Side-chain changes in a minibinder against a PLAT domain-containing protein

Target, a PLAT domain-containing protein from an unclassified Nonomuraea: MSPDPRNSSQAITTISARIKTGGDGTSDGASGGVDHYKADVYLGITGREYFLARSDVNDFQVGSDHTYVLGDGANVMHPDENDPRKPQRRFGDLRHEPVYLRFRASEETPEDRWHLAAVEVTVTGADGSTLGYSADIGADGIWLGQQTGQVVHLSLGRTETASSSQARASDRALKTAITPVAWQ

Starting binder, 64 residues: MLDDFELINLTTGTTYRVEEVDGNGTLRARKDPDDPDNYVIIENLVPTDDPDVYEVGDYRYRRR

Structure prediction before any mutation:
Amino acid sequence: MSPDPRNSSQAITTISARIKTGGDGTSDGASGGVDHYKADVYLGITGREYFLARSDVNDFQVGSDHTYVLGDGANVMHPDENDPRKPQRRFGDLRHEPVYLRFRASEETPEDRWHLAAVEVTVTGADGSTLGYSADIGADGIWLGQQTGQVVHLSLGRTETASSSQARASDRALKTAITPVAWQ
Amino acid sequence: MLDDFELINLTTGTTYRVEEVDGNGTLRARKDPDDPDNYVIIENLVPTDDPDVYEVGDYRYRRR
Repeated sequence: MSPDPRNSSQAITTISARIKTGGDGTSDGASGGVDHYKADVYLGITGREYFLARSDVNDFQVGSDHTYVLGDGANVMHPDENDPRKPQRRFGDLRHEPVYLRFRASEETPEDRWHLAAVEVTVTGADGSTLGYSADIGADGIWLGQQTGQVVHLSLGRTETASSSQARASDRALKTAITPVAWQ
Repeated sequence: MLDDFELINLTTGTTYRVEEVDGNGTLRARKDPDDPDNYVIIENLVPTDDPDVYEVGDYRYRRR
């Protein structure tokens, strides 16, 4: 049984996120993609958010399949501000923090949604160790938006644990009906 | 007027100081409130039978 790399103080050198955008909505005509100048997508990992944007592609165009690299070999915009090495993050930081994607629609078009078809996140350490995270997004994908939920949680990849299955089912149910909690 | 409050992630043991960042119940959660680079977003919390406990994903949180 391999030890859990999250028990390690190993330095993270690279985080990569492969993100696929699905198609348009068939019943409501909603666009499945978003223009990266009109909406923002973040990866939450290591207790921090990283902005997922590339200047050389249309980030979340319908049907797109793009990989976003943070840290060593970065291909994202603002790479110094989106660097897991600055300040240095470590595998141990993964143990106690949620891993998720967050979509934020523009204030001008707050009704915009994003059709997420797949997400796979790989964390690479200085010694070459890796951890993978994904969401089981079924064939129909998940729609992220203000009314359907802006966050999807990721789980360690290739798990048959009840936690991974429950997390994906719970996130999907929340994306179809949201009642905001009023904090007092 | 809304005050900051704490959430304890009962699944991981992490305690956060949190603030609401919009009117939809979305929270910005920090272990160190003075560190602007270290936060997570907690959203879509679902109430449970315990009035201080909420759920989302694999996580349960207790409000204090």

The site takes in the target's G47 to E49, the stretch from L94 to R102, and the loop and strand from Q146 to L156. The starting binder also contacts target W183, near the chain's end. All structures and outcomes here are computed, not measured. Each mutant alters the template, meaning the best binder so far.

Mutant 1. In N24->D + G25->A, both changes fall in a binder loop. N24 grazes target Q146, P180 and V181, and the G25 backbone hydrogen-bonds to target W183. Should we expect this mutant to bind worse than the template?

Result: Yes, it is predicted to bind worse. No reliable pose emerges. The added charge or methyl group may disturb the loop, but their effects cannot be separated.

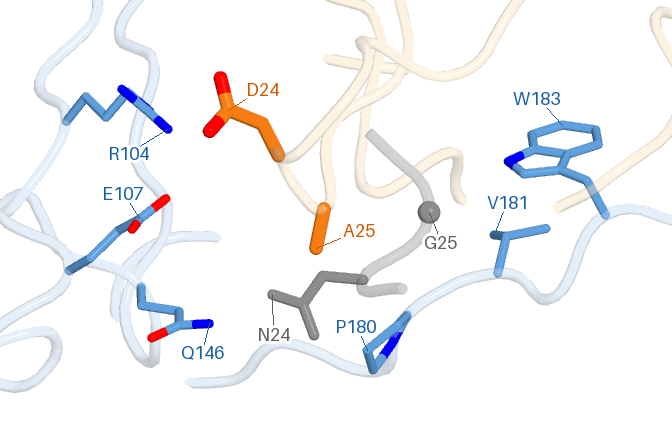
N24->D + G25->A on the template's pose near target Q146, V181 and W183, with old side chains gray, new ones orange and target residues blue. Here and below, any dashes link polar atoms that lie close in one sampled model; the description keeps to bonds found in a majority of the models.

Mutant 2. V56->E + R63->S alters two binder strands, where V56 rests against target H153 and R63 against target W183. Which is predicted to bind more tightly, mutant or template?

Result: The template. The mutant's placement is uncertain. Putting a charge at a nonpolar contact could be costly, as could shortening the arginine that lies against the tryptophan.

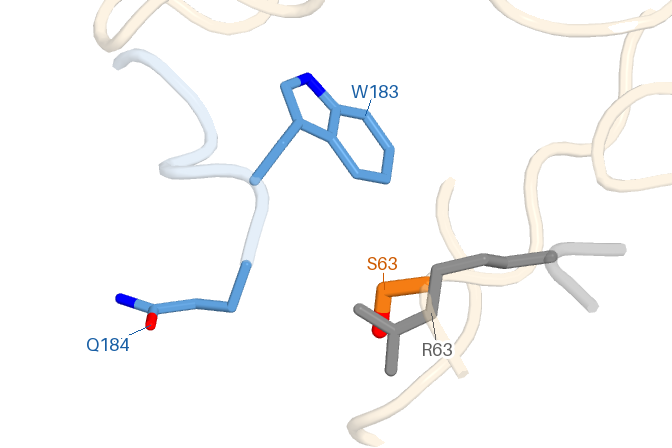
R63->S on the template's pose, beside target W183 and Q184.

Mutant 3. G57->T adds a branched side chain to a binder loop that just reaches target H153. Is the mutant a stronger or a weaker predicted binder than the template?

Result: A weaker one, with no dependable pose. Glycine allows backbone angles that threonine resists, and this loop may need them.

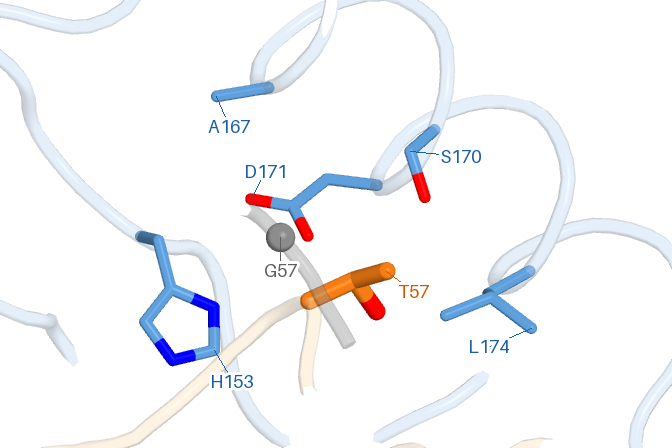
G57->T on the template's pose, near target H153 and S170.

Mutant 4. E20->Y puts an aromatic ring on the binder's second strand, where the glutamate leans on target W183. Is binding expected to suffer?

Result: Yes, the prediction is worse than for the template. The mutant finds no clear pose, so there is no evidence of ring stacking. Tyrosine may be too bulky here.

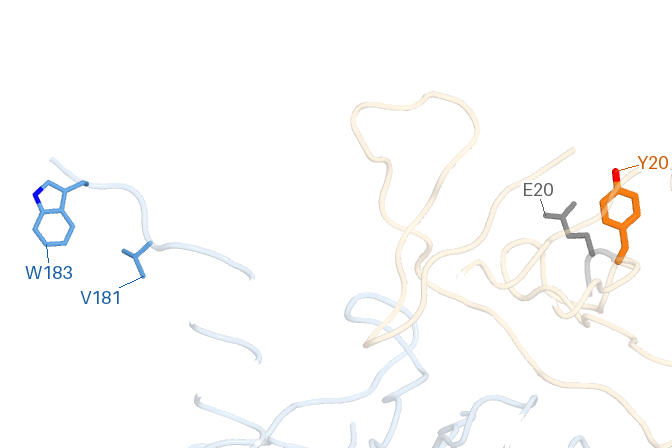
E20->Y beside target V181 and W183.

Mutant 5. Y54->H changes a residue on the binder's fifth strand that packs against target V181 and W183. Which should bind more tightly, this mutant or the template?

Result: The template is predicted to. The mutant cannot be placed with confidence. A smaller, more polar ring probably suits these nonpolar neighbors less well.

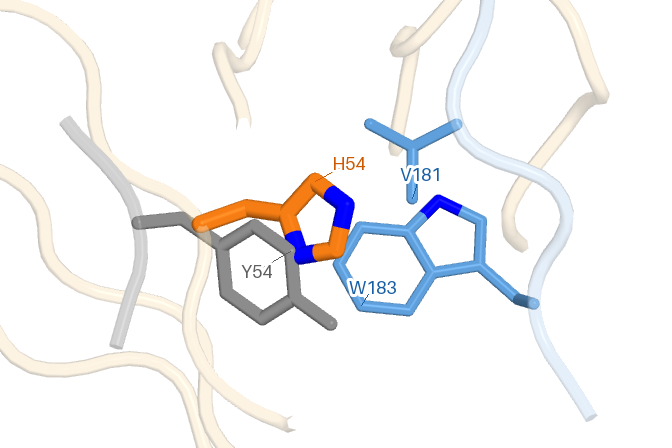
Y54->H on the template's pose, beside target V181 and W183.

Mutant 6. F5->W enlarges a ring on the binder's first strand that also lies against target W183. Does the prediction make this a stronger binder or a weaker one?

Result: A weaker one, again without a trustworthy pose. The indole may not fit the space that phenylalanine fills.

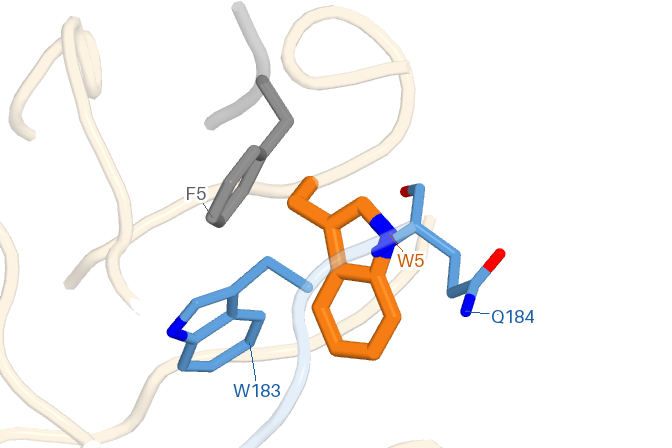
F5->W on the template's pose, beside target W183 and Q184.

Mutant 7. E20->P returns to the binder glutamate that leans on target W183. Should we expect worse binding than the template's?

Result: No, it is predicted to bind better, and E20->P enters the template. P20 only brushes W183, so the contacts do not explain the gain. Since tyrosine also removed the charge and fared worse, proline's compactness or rigidity is a likelier cause.

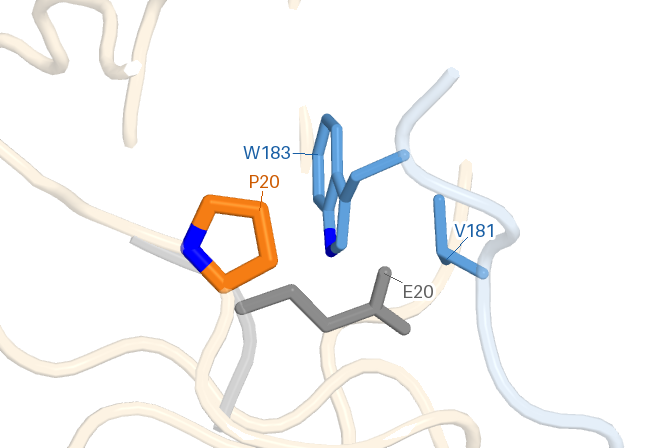
E20->P beside target V181 and W183.

Mutant 8. E43->D shortens an acidic residue in a binder loop. E43 hydrogen-bonds to the side chain and backbone of target Q150 and packs against Q150 and V151. Which has the tighter predicted binding, mutant or template?

Result: Neither; they look equivalent, and the template stays. D43 hardly reaches those residues, but binder N44 now packs on target G149 and bonds to the Q150 backbone. The binder's T12 backbone also gains a hydrogen bond to target H96. These additions may offset the loss.

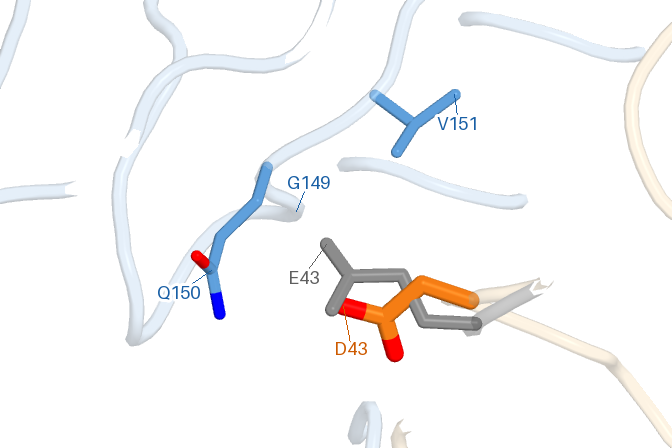
E43->D beside target G149, Q150 and V151.

Mutant 9. G57->T is tried on the template carrying P20, in which the binder's G57 backbone hydrogen-bonds to target S170. Is the predicted binding stronger or weaker?

Result: Weaker, and the pose is unresolved. The same outcome on different templates supports the idea that this loop accommodates threonine poorly.

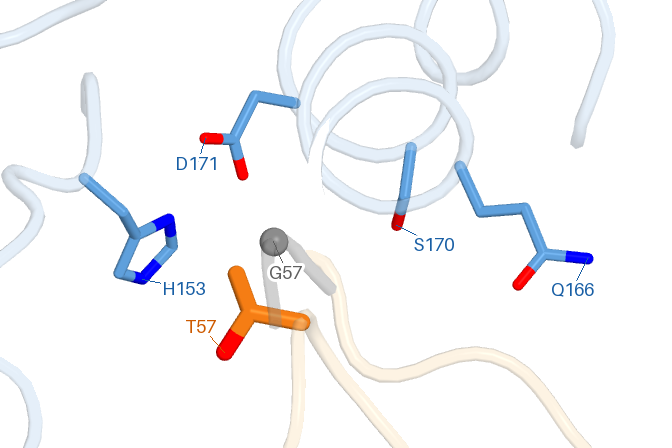
G57->T near target H153, Q166 and S170.

Mutant 10. V56->Y + G57->N enlarges neighboring binder residues, the valine that rests on target H153 and the glycine bonded to target S170. Is this mutant expected to bind worse than the template?

Result: Yes, far worse in the prediction, with no credible pose. Tyrosine may crowd H153, or the loop may tolerate no side chain at 57. Either would fit the earlier mutants.

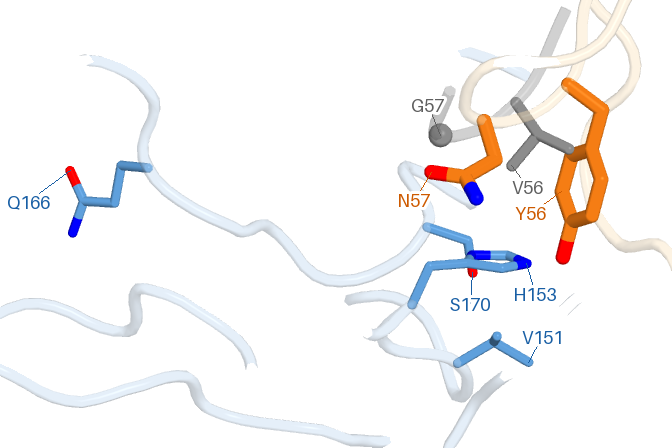
V56->Y + G57->N near target V151, H153 and S170.

Mutant 11. K31->S + Y54->F replaces a binder loop lysine that forms a salt bridge with target E97, and removes the hydroxyl from the ring against target V181 and W183. Which is predicted to bind more tightly, mutant or template?

Result: The mutant, by a wide margin, and both changes are kept. S31 hydrogen-bonds to E97, while F54 retains the tyrosine's packing. Binder D35 gains a salt bridge to target R89, and binder D37 packs on target R48. Binder N38 trades its bond with R89 for one to the target's G47 backbone. This rearranged loop may account for the gain, as may a less polar ring at 54, but neither change is tested alone.

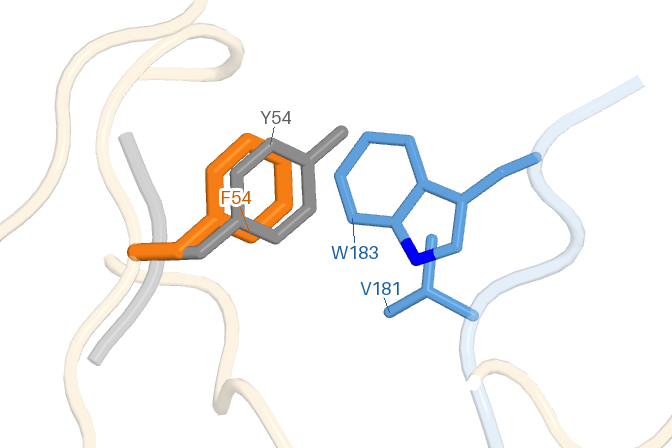
Y54->F beside target V181 and W183.

Mutant 12. G25->V + N44->T puts branched residues into two binder loops. The G25 backbone bonds to target W183, and N44 skims target G149, Q150 and L174. Should this be a stronger binder or a weaker one?

Result: A much weaker one is predicted, and no convincing pose appears. Branching close to the backbone could strain either loop in this template; which change matters is unknown.

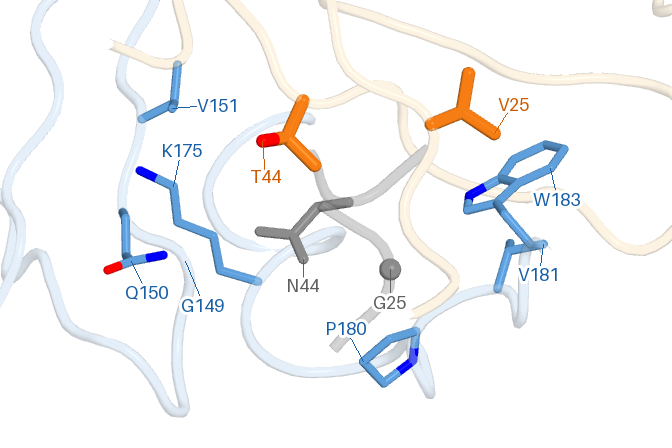
G25->V + N44->T on the template's pose, near target G149, Q150, V151 and W183.

Mutant 13. Y39->Q + E43->D alters both ends of the binder's fourth strand. Y39 makes backbone-to-backbone hydrogen bonds with target G47 and R48, and both packs on and bonds to target E49. E43 packs on target Q150 and V151, bonding to their backbones and the Q150 side chain. Should we expect worse binding?

Result: Yes, the predicted binding is far worse. Q39 barely meets its former partners, D43 keeps only the V151 packing, and binder V40 loses target Y100. Because E43->D alone was neutral earlier, suspicion falls on losing the tyrosine, whose ring may hold the backbone in register.

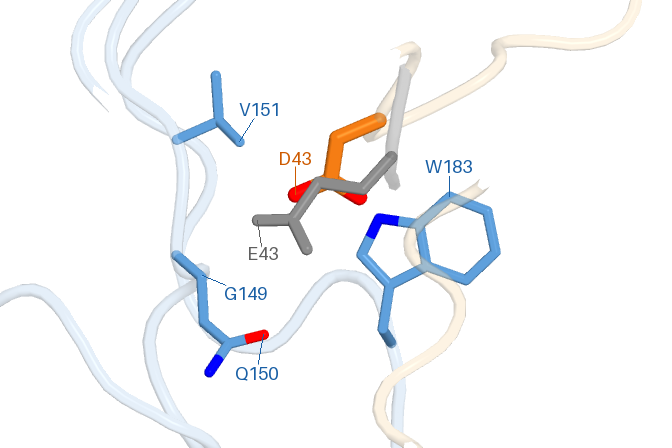
E43->D near target G149, Q150 and V151.

Mutant 14. E43->D now comes alone on the same template, where the binder glutamate engages target Q150 and V151. Which is expected to bind more tightly, mutant or template?

Result: Neither; the predictions are about level, and E43 stays. D43 makes only glancing contact, but binder N44 bonds to the target's V151 backbone, apparently compensating again, and binder L2 picks up target Q184. This points more firmly to Y39->Q as the main cost in mutant 13.

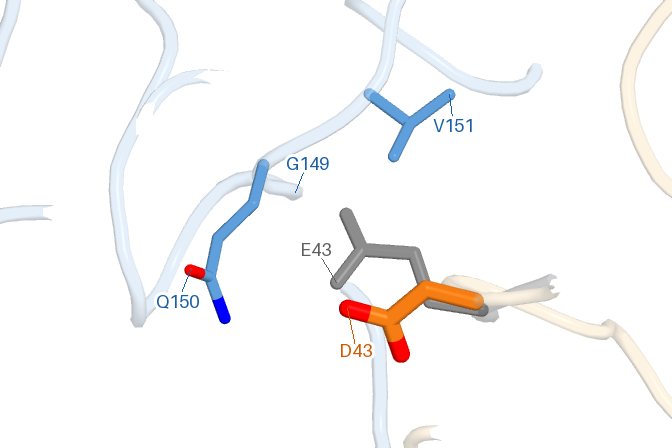
E43->D beside target G149, Q150 and V151.

Mutant 15. V40->W places a large ring on the binder's fourth strand, where valine packs against target G47, P98 and Y100. Is the mutant a stronger or a weaker predicted binder?

Result: A stronger one, and V40->W joins the template. W40 lies against target E97, P98 and Y100, probably covering the proline and tyrosine rings more fully. The pose shifts: binder N9 bonds to the target's H96 backbone, and binder T12 packs on target R95 and bonds to H96. Binder T14 loses its bond to the H96 backbone, binder S31 its bond to E97, and binder L27 its contact with target W183.

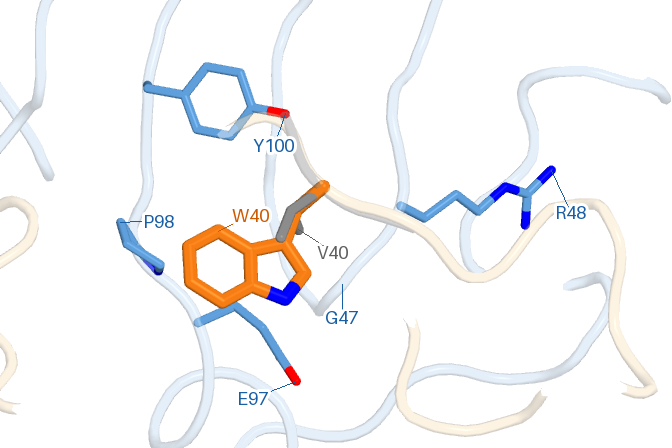
V40->W among target G47, E97, P98 and Y100.

Mutant 16. G25->R + E43->D combines two binder loop changes. G25 now has no steady target partner, while E43 packs on target G149, Q150 and V151 and bonds to the backbones of the last two. Is binding expected to be worse than the template's?

Result: No, it is predicted to be about the same, and neither change is kept. R25 reaches target Q146, and D43 retains the backbone bonds and V151 packing. The pose shifts, separating binder I41 from target Y100 and binder Y59 from target H96. Gains and losses may cancel. Position 25 can evidently accept a side chain in this setting.

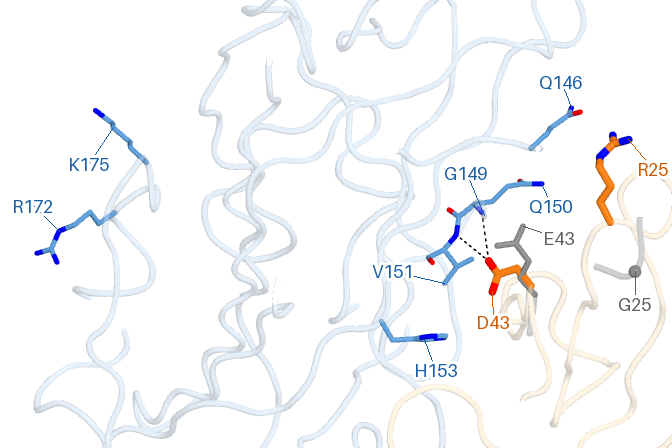
G25->R + E43->D near target Q146, Q150 and V151.

Mutant 17. T11->L + F54->D changes a binder loop threonine that grazes target R95 and a binder phenylalanine that no longer contacts the target consistently. Which should bind more tightly, mutant or template?

Result: The prediction favors the template. L11 still only grazes R95 and D54 has no steady partner, so these contacts offer no explanation. A nonpolar ring at 54 may support the binder's own fold, which would also fit the histidine result, though L11 could contribute.

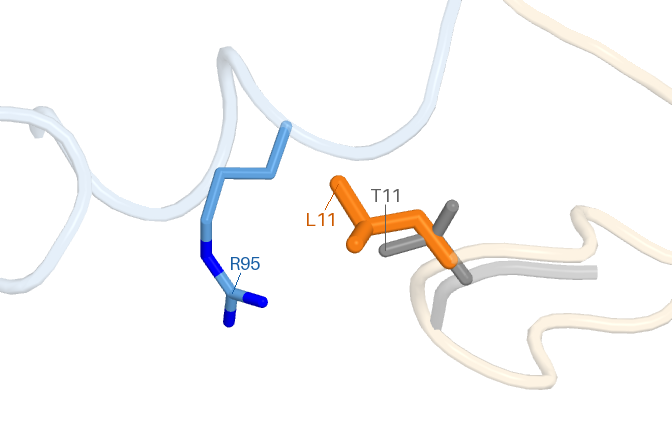
T11->L beside target R95.

Mutant 18. T14->Y + W40->L replaces a binder strand threonine that hydrogen-bonds to target H96 and the tryptophan lying against target E97, P98 and Y100. Is the predicted binding stronger or weaker?

Result: Much weaker, with no reliable pose. Leucine, like valine, probably covers less of this surface than tryptophan, but tyrosine could also crowd H96.

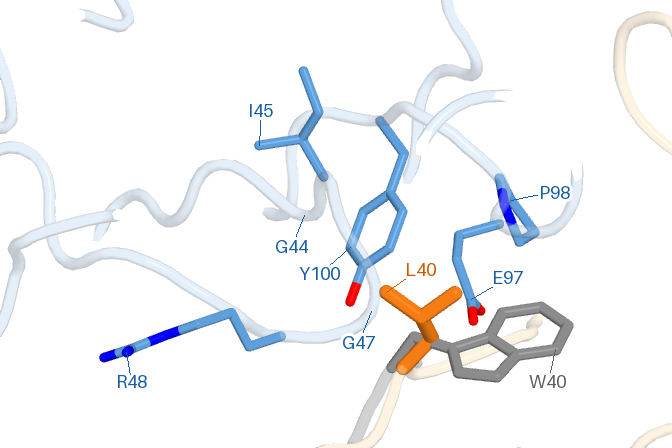
W40->L near target G47, E97, P98 and Y100.

The best design is mutant 15, carrying E20->P + K31->S + V40->W + Y54->F. It has a confidently modelled interface and is predicted to bind far better than the start.

Final sequence: MLDDFELINLTTGTTYRVEPVDGNGTLRARSDPDDPDNYWIIENLVPTDDPDVFEVGDYRYRRR

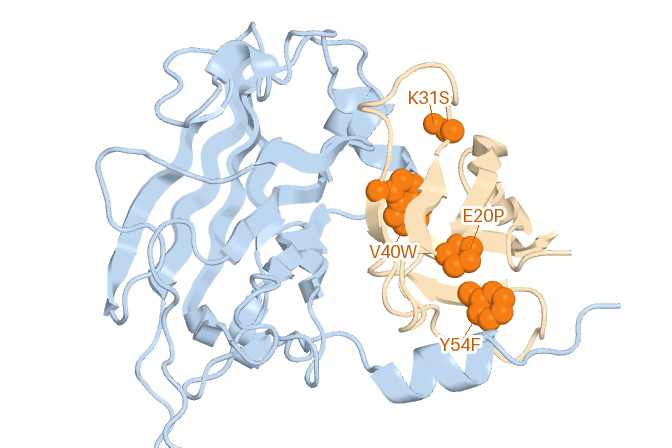
The final complex, with the target pale blue, the binder pale orange and side chains that differ from the start as orange spheres.

The predictions favor an interface centered on binder positions 39 to 41. Tyrosine at 39 meets target E49 while its backbone pairs with target G47 and R48. A broad aromatic at 40 covers target E97, P98 and Y100, and the nonpolar I41, never varied, packs on target Y100 and R102.

Around this center, target H96 and E97 take hydrogen bonds from the binder's N9, T12, T14, Y16 and Y61, and binder Y59 lies along target R95 to P98. Either acid serves at binder position 43, facing target Q150 and V151. The small, nonpolar V56 meets target P98 and H153. The predictions also favor proline at binder position 20 and the combination of S31 with F54, although these residues, like target W183, end up outside the steady interface.

On the binder, the predictions argue against threonine in place of G57, tyrosine at 20, tryptophan at 5 and histidine at 54. Replacing Y39 or V56, shrinking W40 and putting a charge at 54 also look risky, though each was tested only alongside another change.